# Designing a minibinder against UDP-N-acetyl-D-galactosamine dehydrogenase

A tyrosine on one of the target's helices marked the edge of the binding site. Beside it lay a patch of nonpolar helix and strand residues, bordered by polar loops. The target was UDP-N-acetyl-D-galactosamine dehydrogenase from Flavobacteriales, possibly a single domain of it, and the binder was a three-helix protein of 68 residues.

Target sequence: MIKNGISVNGATLLMLGITFKENCPDVRNTKIVDVIAALTDYGITVTIYDPLADTAAVKKEYNLVTLNTIPNAKFDAIVLGVAHADFLDLDFSIFKNSNSILYDVKGVLGNGVDGRL

Starting binder: MNIDRVLEEIKEFLKKVAKKEGEPEKFEKFFDENEPIIRKAAKSTDDPKEAKKYLIAFAAALLLVIFD

The two are predicted to dock like this:
């Protein structure tokens, strides 16, 4: 079995949110960290944007860098991890190259979602 | 890119994650409901970079379901 030898290696993903729950800065017991760890083990490079998160606590507790400001980069995929209100009006086109995929698993984003598969 | 093979790899990897987290049924349901749509989308393009985008988004969505 080939460890980390899957064909998706090197792909980039933007994770929106890392807090325990919506609209709060608390990162204690967040399951998003487990999602990020699994994605990383799968060979995906994860960037984390959360405008509310206590980023010092994330770094201290989980050794993860979290951005409180909008990253200036494009991503292969954008995924809503925590449904902060700040994300409902976010212009996701700023993160997309021509064919980036936005996946709204929680069904909380309005008509601005690229739910197309 | 062999889309069918990558989808099998995603299933095998994440089935183990789901079992460890105690959510094997939730994973299987979401996977079965969405896999045909993802497979069709990924196969609709000749560009492996584009196909890869569908597959990584699916893997991430599955993980969010597992850990929800």
């Amino acid at each position: 079995m080939i460890k980390n030898g899957i064909s998706v290696n090197g792909a980039t993903l933007l994770m929106l949110g890392i807090t325990f729950k919506e609209n709060c800065p608390d990162v204690r017991n967040t399951k998003i960290v487990d999602v990020i760890a699994a994605l990383t083990d799968y060979g995906i490079t994860v960037t984390i944007y959360d405008p509310l998160a206590d980023t010092a606590a994330v770094k201290k507790e989980y050794n993860l860098v979290t951005l409180n400001t909008i990253p200036n980069a494009k991503f292969d995929a954008i995924v809503l991890g925590v449904a902060h209100a700040d994300f409902l009006d976010l212009d996701f086109s700023i993160f997309k190259n021509s064919n980036s995929i936005l996946y709204d698993v929680k069904g909380v984003l309005g008509n601005g979602v690229d739910g197309r598969l | 890119m062999n889309i069918d093979r990558v989808l099998e790899e995603i299933k095998e990897f994440l089935k183990k994650v789901a079992k460890k987290e105690g959510e094997p049924e939730k994973f299987e349901k979401f996977f079965d409901e969405n896999e045909p749509i993802i497979r069709k989308a990924a196969k609709s393009t000749d560009d492996p970079k584009e196909a890869k985008k569908y597959l990584i988004a699916f893997a991430a969505a599955l993980l969010l379901v597992i850990f929800d």

All structures and effects described here were computed, not measured. Each round made changes to the reference, the best design so far, and was compared with it.

## Round 1: Tyr54Leu + Ala60Ile

In the binder's third helix, Tyr54 rested on target Ile101, and Ala60 on target Leu39 and Val79. Introducing Tyr54Leu + Ala60Ile was predicted to weaken binding greatly.

Leu54 made no lasting contact, Ile60 met target Tyr103 instead, and the binder shifted. The branched isoleucine may have been too bulky for the space that alanine occupied, although losing the tyrosine ring could also have mattered. The starting design remained the reference.

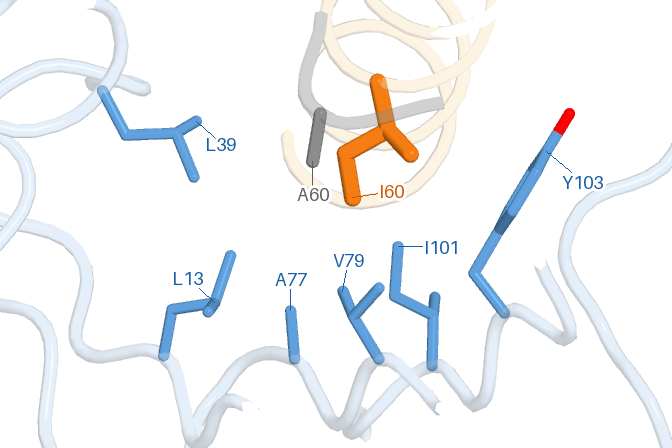
Ala60Ile near target Leu39, Val79 and Tyr103, with the old side chain gray, the new one orange and target residues blue. Each close-up shows one of several predicted models, with close polar atoms joined by dashes; only those that persist from model to model count as bonds in the text.

## Round 2: Met1Pro + Phe13His + Lys52Gln + Ala59Glu

Binder Met1 touched target Ser7, Phe13 met target Tyr42, and Lys52 lay against target Val8 and Ala11; Ala59 had no regular partner. The predicted effect on binding was negative.

Pro1 lost its contact, but His13 and Glu59 hydrogen-bonded to target Tyr42, and Gln52 to the backbone of target Ser7. These bonds may not have repaid the cost of taking polar groups out of water. The changes were dropped.

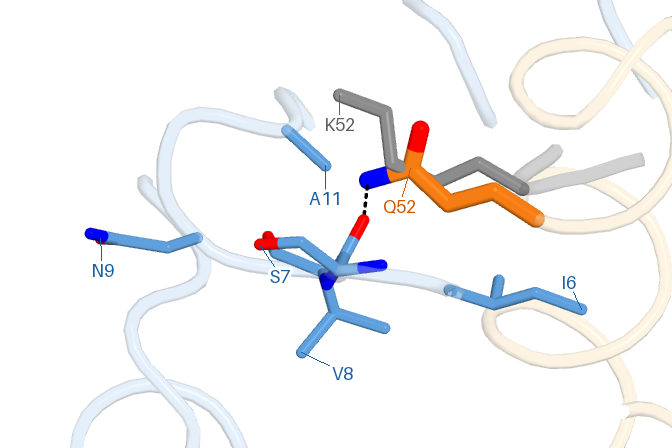
Lys52Gln beside target Ile6, Ser7, Val8 and Ala11.

## Round 3: Phe13Tyr + Lys16Tyr + Leu64Tyr + Phe67Val

Binder Phe13 touched target Tyr42, while Lys16 made no steady contact. Leu64 sat against target Val35 and Val79, and Phe67 against target Lys31, Asp34 and Val35. This variant was predicted to reduce affinity sharply and was discarded.

It could not be placed reliably on the target, so its contacts were unknown. Tyr64 plausibly crowded a nonpolar recess, while Val67 offered less surface than the ring it replaced.

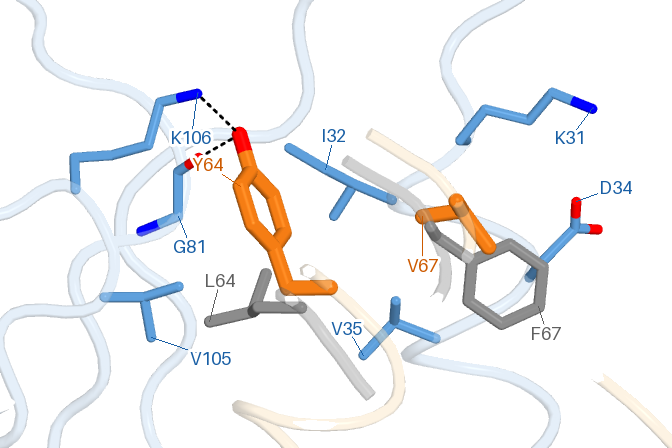
Leu64Tyr + Phe67Val near target Lys31, Asp34, Val35 and Val105.

## Round 4: Glu50Met + Ala59Val

Both positions lay in the third helix, where Glu50 touched target Asn99 and Ala59 lacked a partner. The changes rendered the binder no more or less sticky in the model.

Met50 still touched target Asn99, suggesting that this contact needed no charge. Val59 reached target Tyr42 as binder Ile10 lost it, perhaps an even exchange. The reference was unchanged.

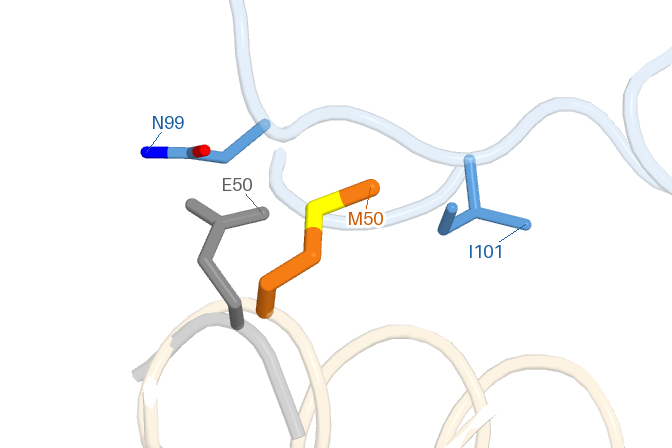
Glu50Met beside target Asn99 and Ile101.

## Round 5: Phe67Tyr + Asp68Ala

At the binder's C terminus, Phe67 covered target Lys31, Asp34 and Val35, and Asp68 formed a salt bridge with target Lys106. The computed outcome was a less stable complex.

Tyr67 kept target Asp34 and Val35 but lost Lys31, and Ala68 only grazed target Lys106. Removing the charge pair was a likely cost, though it could not be separated from adding the hydroxyl. Neither change was kept.

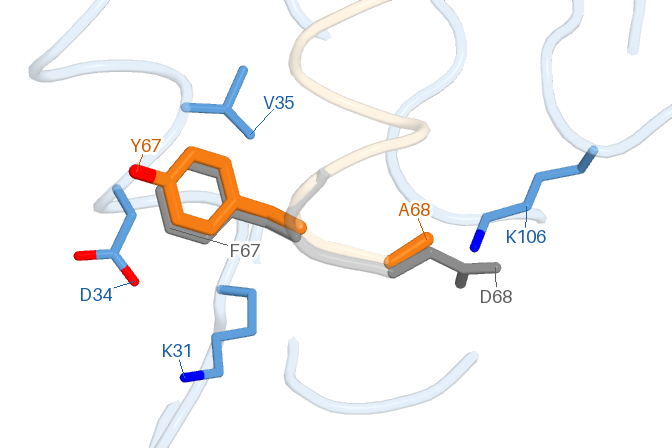
Phe67Tyr + Asp68Ala with target Lys31, Asp34, Val35 and Lys106.

## Round 6: Ile10Glu + Phe67Glu

Ile10, in the binder's first helix, leaned on target Tyr42, and Phe67 on the target helix bearing Asp34 and Val35. With both glutamates introduced, binding was expected to weaken severely.

No dependable binding geometry emerged. Both changes put charge into hydrophobic contacts, and Glu67 may also have been repelled by target Asp34. The reference stood.

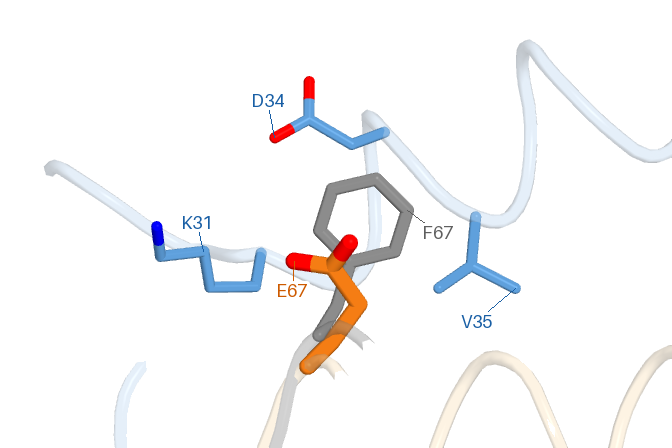
Phe67Glu near target Lys31, Asp34 and Val35.

## Round 7: Lys53Glu + Asp68Ile

Binder Lys53 touched target Asp76 and Asn99 and hydrogen-bonded to target Asn97, while Asp68 paired with target Lys106. The modelled effect on binding was strongly negative, and the pair was rejected.

The complex was too uncertain to assign contacts. Electrostatics offered a possible explanation: Glu53 would face the acidic target Asp76, and Ile68 could form no side-chain salt bridge.

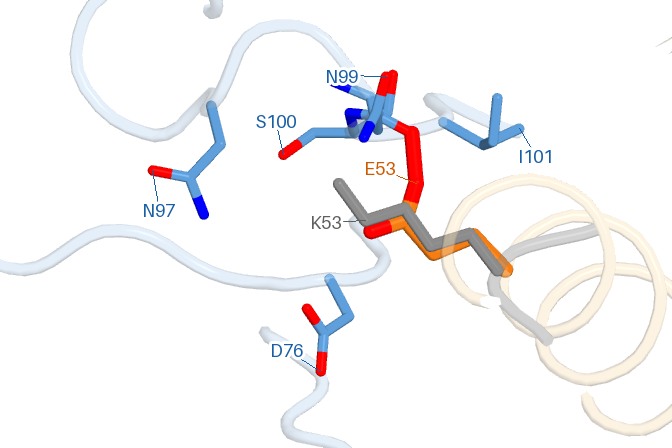
Lys53Glu near target Asp76, Asn97 and Asn99.

## Round 8: Val6Thr + Ile37Phe + Glu50His + Lys53Val

Binder Val6 brushed target Ser7 and Tyr42, and Ile37 brushed target Leu117. Glu50 and Lys53 met target Asn99, with Lys53 also reaching target Asp76 and Asn97. The variant was predicted to lose much affinity and was set aside.

Thr6 had no lasting partner, while Phe37, His50 and Val53 touched target Asp114, Asn99 and Asp76, respectively. The binder moved, and its Ile10 and Phe13 left target Tyr42. That separation and the lost hydrogen bond from Lys53 probably both contributed.

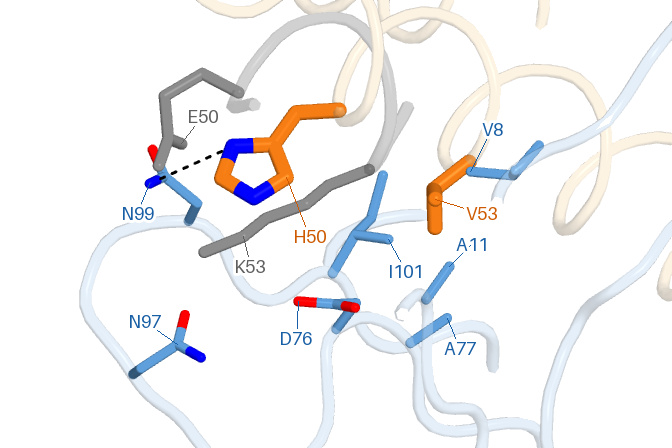
Lys53Val + Glu50His near target Asp76, Asn97 and Asn99.

## Round 9: Tyr54His + Leu63Phe

Binder Tyr54 lay on target Ile101, and Leu63 fitted among target Val35, Ala38 and Leu39. The changes made the binder far less sticky by prediction and were not retained.

The model found no convincing arrangement. A rigid phenyl ring may have overfilled the space at position 63, and histidine offered a smaller, more polar surface at position 54.

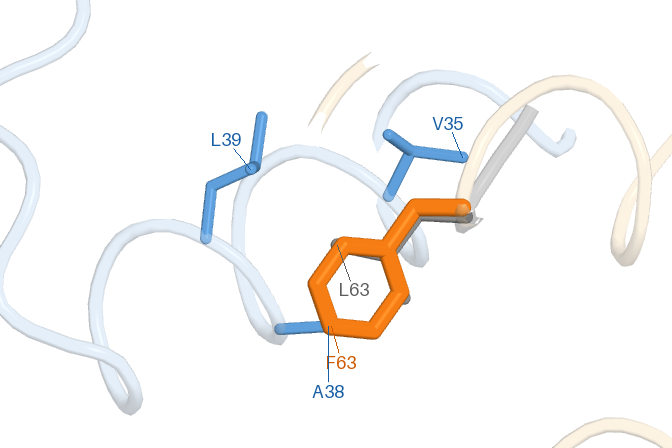
Leu63Phe against target Val35, Ala38 and Leu39.

## Round 10: Phe13Ile + Asn34Trp + Lys52Gln + Ala60Gly

Binder Phe13 contacted target Tyr42, and Asn34 skimmed target Tyr103. Lys52 touched target Val8 and Ala11, and Ala60 touched target Leu39 and Val79. The predicted outcome was a greatly destabilized complex, so the reference stayed.

The binder's position was unresolved, and no single cause could be identified. Glycine removed a packing methyl group and tends to loosen helices, which made Ala60Gly one suspect.

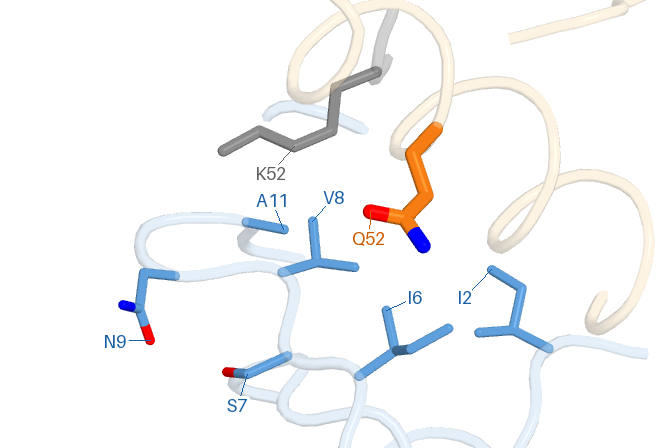
Lys52Gln near target Ser7, Val8, Asn9 and Ala11.

## Round 11: Phe30Arg + Ala60Lys

Phe30, in the binder's second helix, lightly touched target Tyr103, while Ala60 faced target Leu39 and Val79. Introducing these basic residues was predicted to weaken binding drastically.

Again there was no trustworthy placement. Lys60 would have pushed a long, charged chain into a tight nonpolar space, and Arg30 might have disturbed the binder's own packing. Both were discarded.

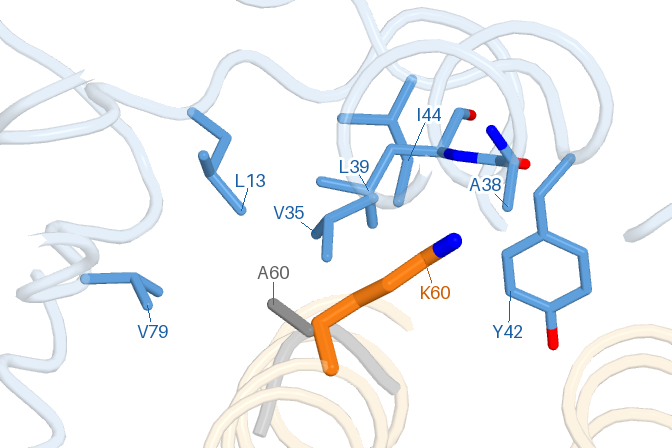
Ala60Lys, with the variant laid onto the earlier design's pose, among target Leu13, Leu39 and Val79.

## Round 12: Ile3Val + Lys53Arg

Binder Ile3 had no consistent target contact, whereas Lys53 met target Asp76, Asn97 and Asn99. The computed effect on binding was neutral.

Val3 remained unengaged. Arg53 formed a salt bridge with target Asp76 but gave up the asparagine contacts, apparently trading one polar interaction for another. The reference was retained.

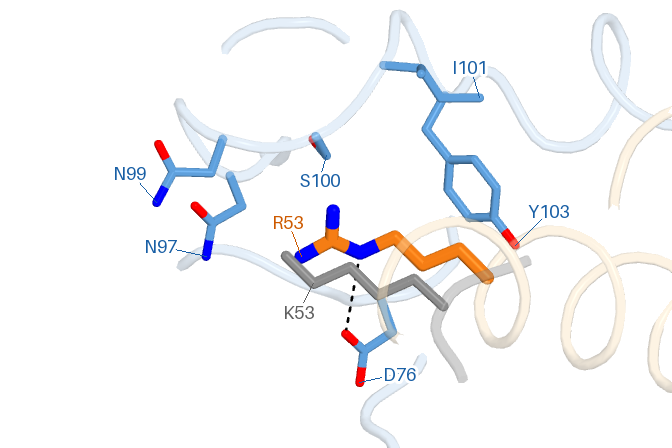
Lys53Arg beside target Asp76, Asn97 and Asn99.

## Round 13: Ile10Tyr + Phe13Leu

Binder Ile10 and Phe13, a helical turn apart, both pressed on target Tyr42. The variant was predicted to be affinity-reducing and was not carried forward.

Tyr10 only grazed target Val8, and Leu13 turned to target Met1. Neither held the target's tyrosine ring, suggesting that shape mattered here as well as hydrophobicity.

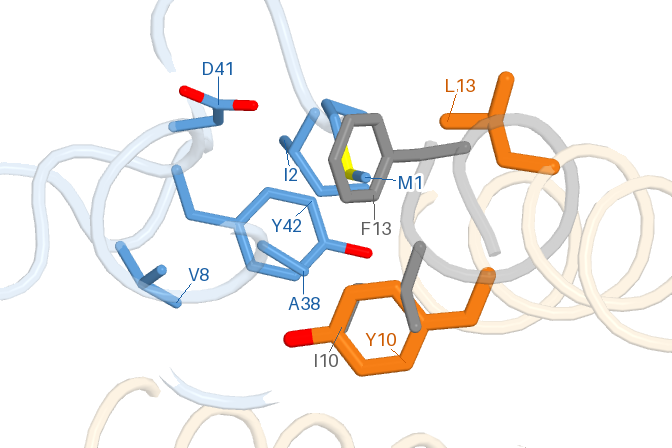
Phe13Leu + Ile10Tyr around target Met1, Val8 and Tyr42.

## Round 14: Glu9Met + Ile37Leu + Ala57Leu + Ala59Leu

Binder Glu9 and Ala59 had no steady partners, Ile37 skimmed target Leu117, and Ala57 touched target Ile101. The changes left the binder about as sticky as before in the model.

Met9 reached target Lys3, and Leu37 target Arg116. Leu57 added target Ala77, and Leu59 met target Leu39 and Tyr42. However, binder Ile10 lost target Tyr42 and Ile56 lost target Asp76 and Ala77, so the added bulk seemed to redistribute packing. The reference stayed.

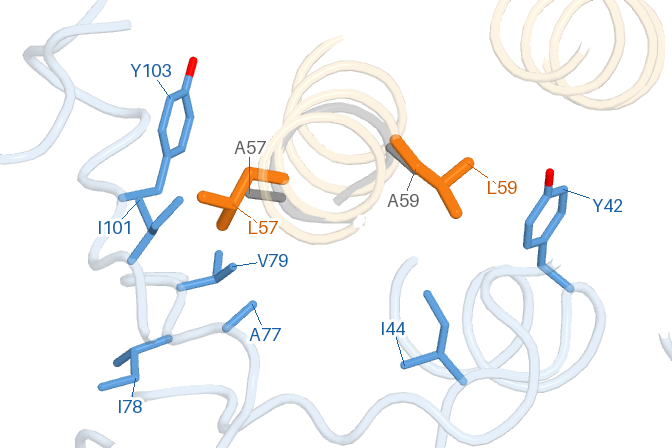
Ala57Leu + Ala59Leu near target Tyr42, Ala77 and Ile101.

## Round 15: Asn34Thr + Glu50Gln + Ala60Phe + Leu63Phe

Binder Asn34 brushed target Tyr103, and Glu50 touched target Asn99. Ala60 and Leu63 shared the nonpolar patch around target Leu39. The modelled outcome was severe destabilization of the complex.

The binder could not be positioned with confidence. Two phenyl rings on one helical face probably crowded the patch, in line with the earlier enlargements at these positions. The set was rejected.

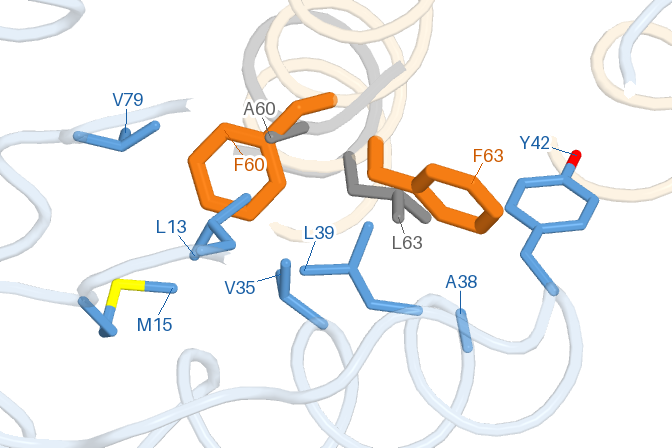
Ala60Phe + Leu63Phe facing target Val35, Leu39 and Val79.

## Round 16: Phe13Tyr + Lys52Ala

Binder Phe13 lay against target Tyr42, and Lys52 against target Val8 and Ala11. Introducing this pair was expected to weaken binding.

Tyr13 preserved its contact, whereas Ala52 merely grazed target Ser7. Losing the long side chain at position 52 was the more visible cost, although the added hydroxyl could not be excluded. The reference held.

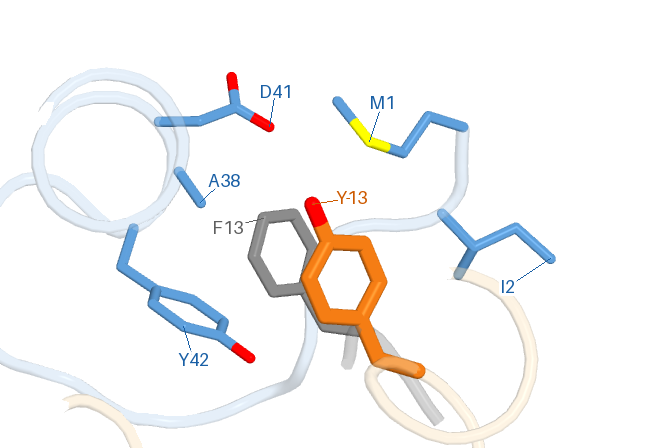
Phe13Tyr near target Ala38, Asp41 and Tyr42.

## Round 17: Val6Thr + Ile10Leu

In the first helix, Val6 lightly touched target Ser7 and Tyr42, and Ile10 rested on that same tyrosine. The predicted effect on binding was positive, and this variant became the reference.

Thr6 hydrogen-bonded to target Ser7, and Leu10 kept target Tyr42. Binder Lys53 gained target Ile101, while Ala61 lost target Tyr103. A hydroxyl added with little change in size plausibly helped. Yet Thr6 had made no such bond in round 8, so any benefit probably depended on the surrounding residues.

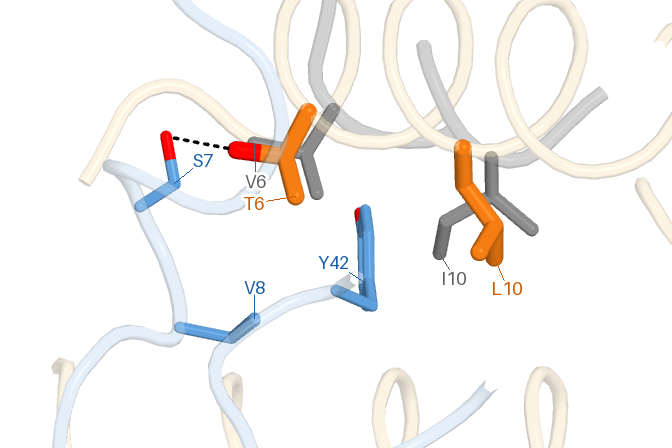
Val6Thr + Ile10Leu beside target Ser7, Val8 and Tyr42.

## Round 18: Leu10Met + Lys53Arg

In the new reference, Leu10 touched target Tyr42, and Lys53 touched target Asp76, Ser100 and Ile101. The variant was predicted to be affinity-neutral and was not adopted.

The binder shifted, but Met10 still met target Tyr42, and Arg53 touched target Asn99 and formed a salt bridge with target Asp76. Both positions apparently tolerated a chemically similar substitute.

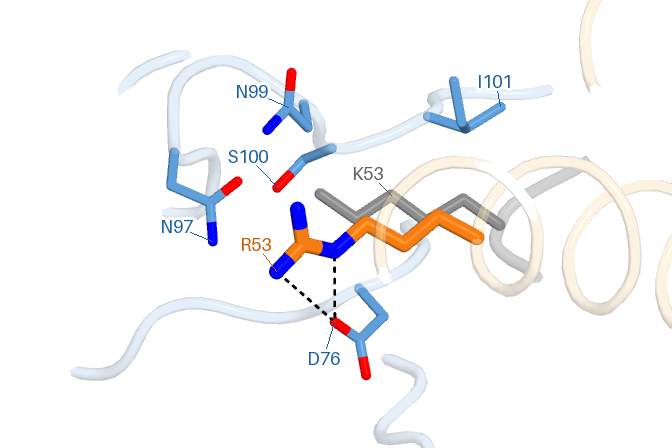
Lys53Arg near target Asp76, Asn99, Ser100 and Ile101.

## Round 19: Phe30Leu + Ile38Thr + Ala41Lys + Lys52Arg

In the second helix, Phe30 touched target Leu109, Ile38 grazed target Leu117, and Ala41 had no partner. Lys52 lay on target Val8 and Ala11. The changes rendered the binder stickier by prediction, and all were kept.

Arg52 retained that packing while adding a salt bridge to target Asp76 and a hydrogen bond to the backbone of target Asn9. Leu30 made no lasting contact, and Thr38 and Lys41 only brushed target Tyr103 and Asp114, respectively. The binder shifted, bringing its Asn34 onto target Leu117 and Ala57 onto target Ile101 and Tyr103. Arginine offered the clearest explanation, but it was never tested alone.

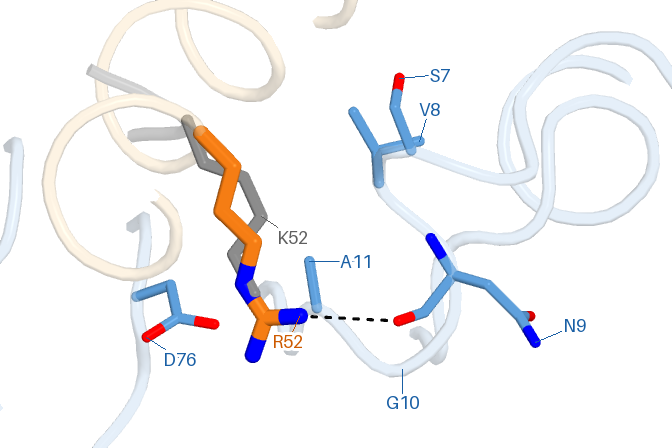
Lys52Arg with target Val8, Asn9, Ala11 and Asp76.

## The final design

The best design combined the changes of rounds 17 and 19: Val6Thr + Ile10Leu + Phe30Leu + Ile38Thr + Ala41Lys + Lys52Arg. It was predicted to bind better than the starting design, with a confidently modelled interface.

Final binder: MNIDRTLEELKEFLKKVAKKEGEPEKFEKLFDENEPITRKKAKSTDDPKEARKYLIAFAAALLLVIFD

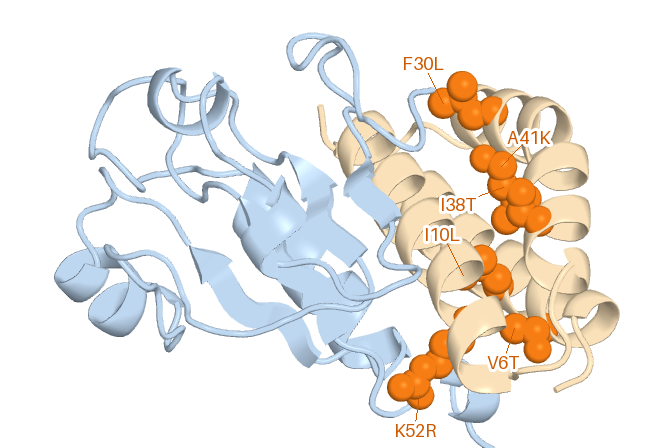
The final complex, with the target pale blue, the binder pale orange and side chains that differ from the start shown as orange spheres.

## What the predictions favored

The binder's third helix carried most of the interface. The predictions favored alanine at position 60, leucines at 63 and 64, and phenylalanine at 67 against the patch formed by target Val35, Leu39 and Val79. Binder Ile56 and Tyr54 extended this packing to target Ile44 and Ile101, respectively. In the first helix, an aliphatic residue at position 10 and phenylalanine at 13 held target Tyr42.

Around this core, the favored binder residues were polar partners: Thr6 for target Ser7, Arg52 and a basic residue at 53 for target Asp76, and Asp68 for target Lys106. Binder Glu21, never varied, paired with target Lys31.

Because changes always came in groups, individual assignments remained inferences. The predictions nevertheless argued against replacing binder Ala60, adding aromatic bulk at 63 or 64, placing acids at 10, 53 or 67, and shortening the basic side chains at 52 and 53. Extra hydrophobic bulk at 57 and 59 was tolerated but brought no predicted gain.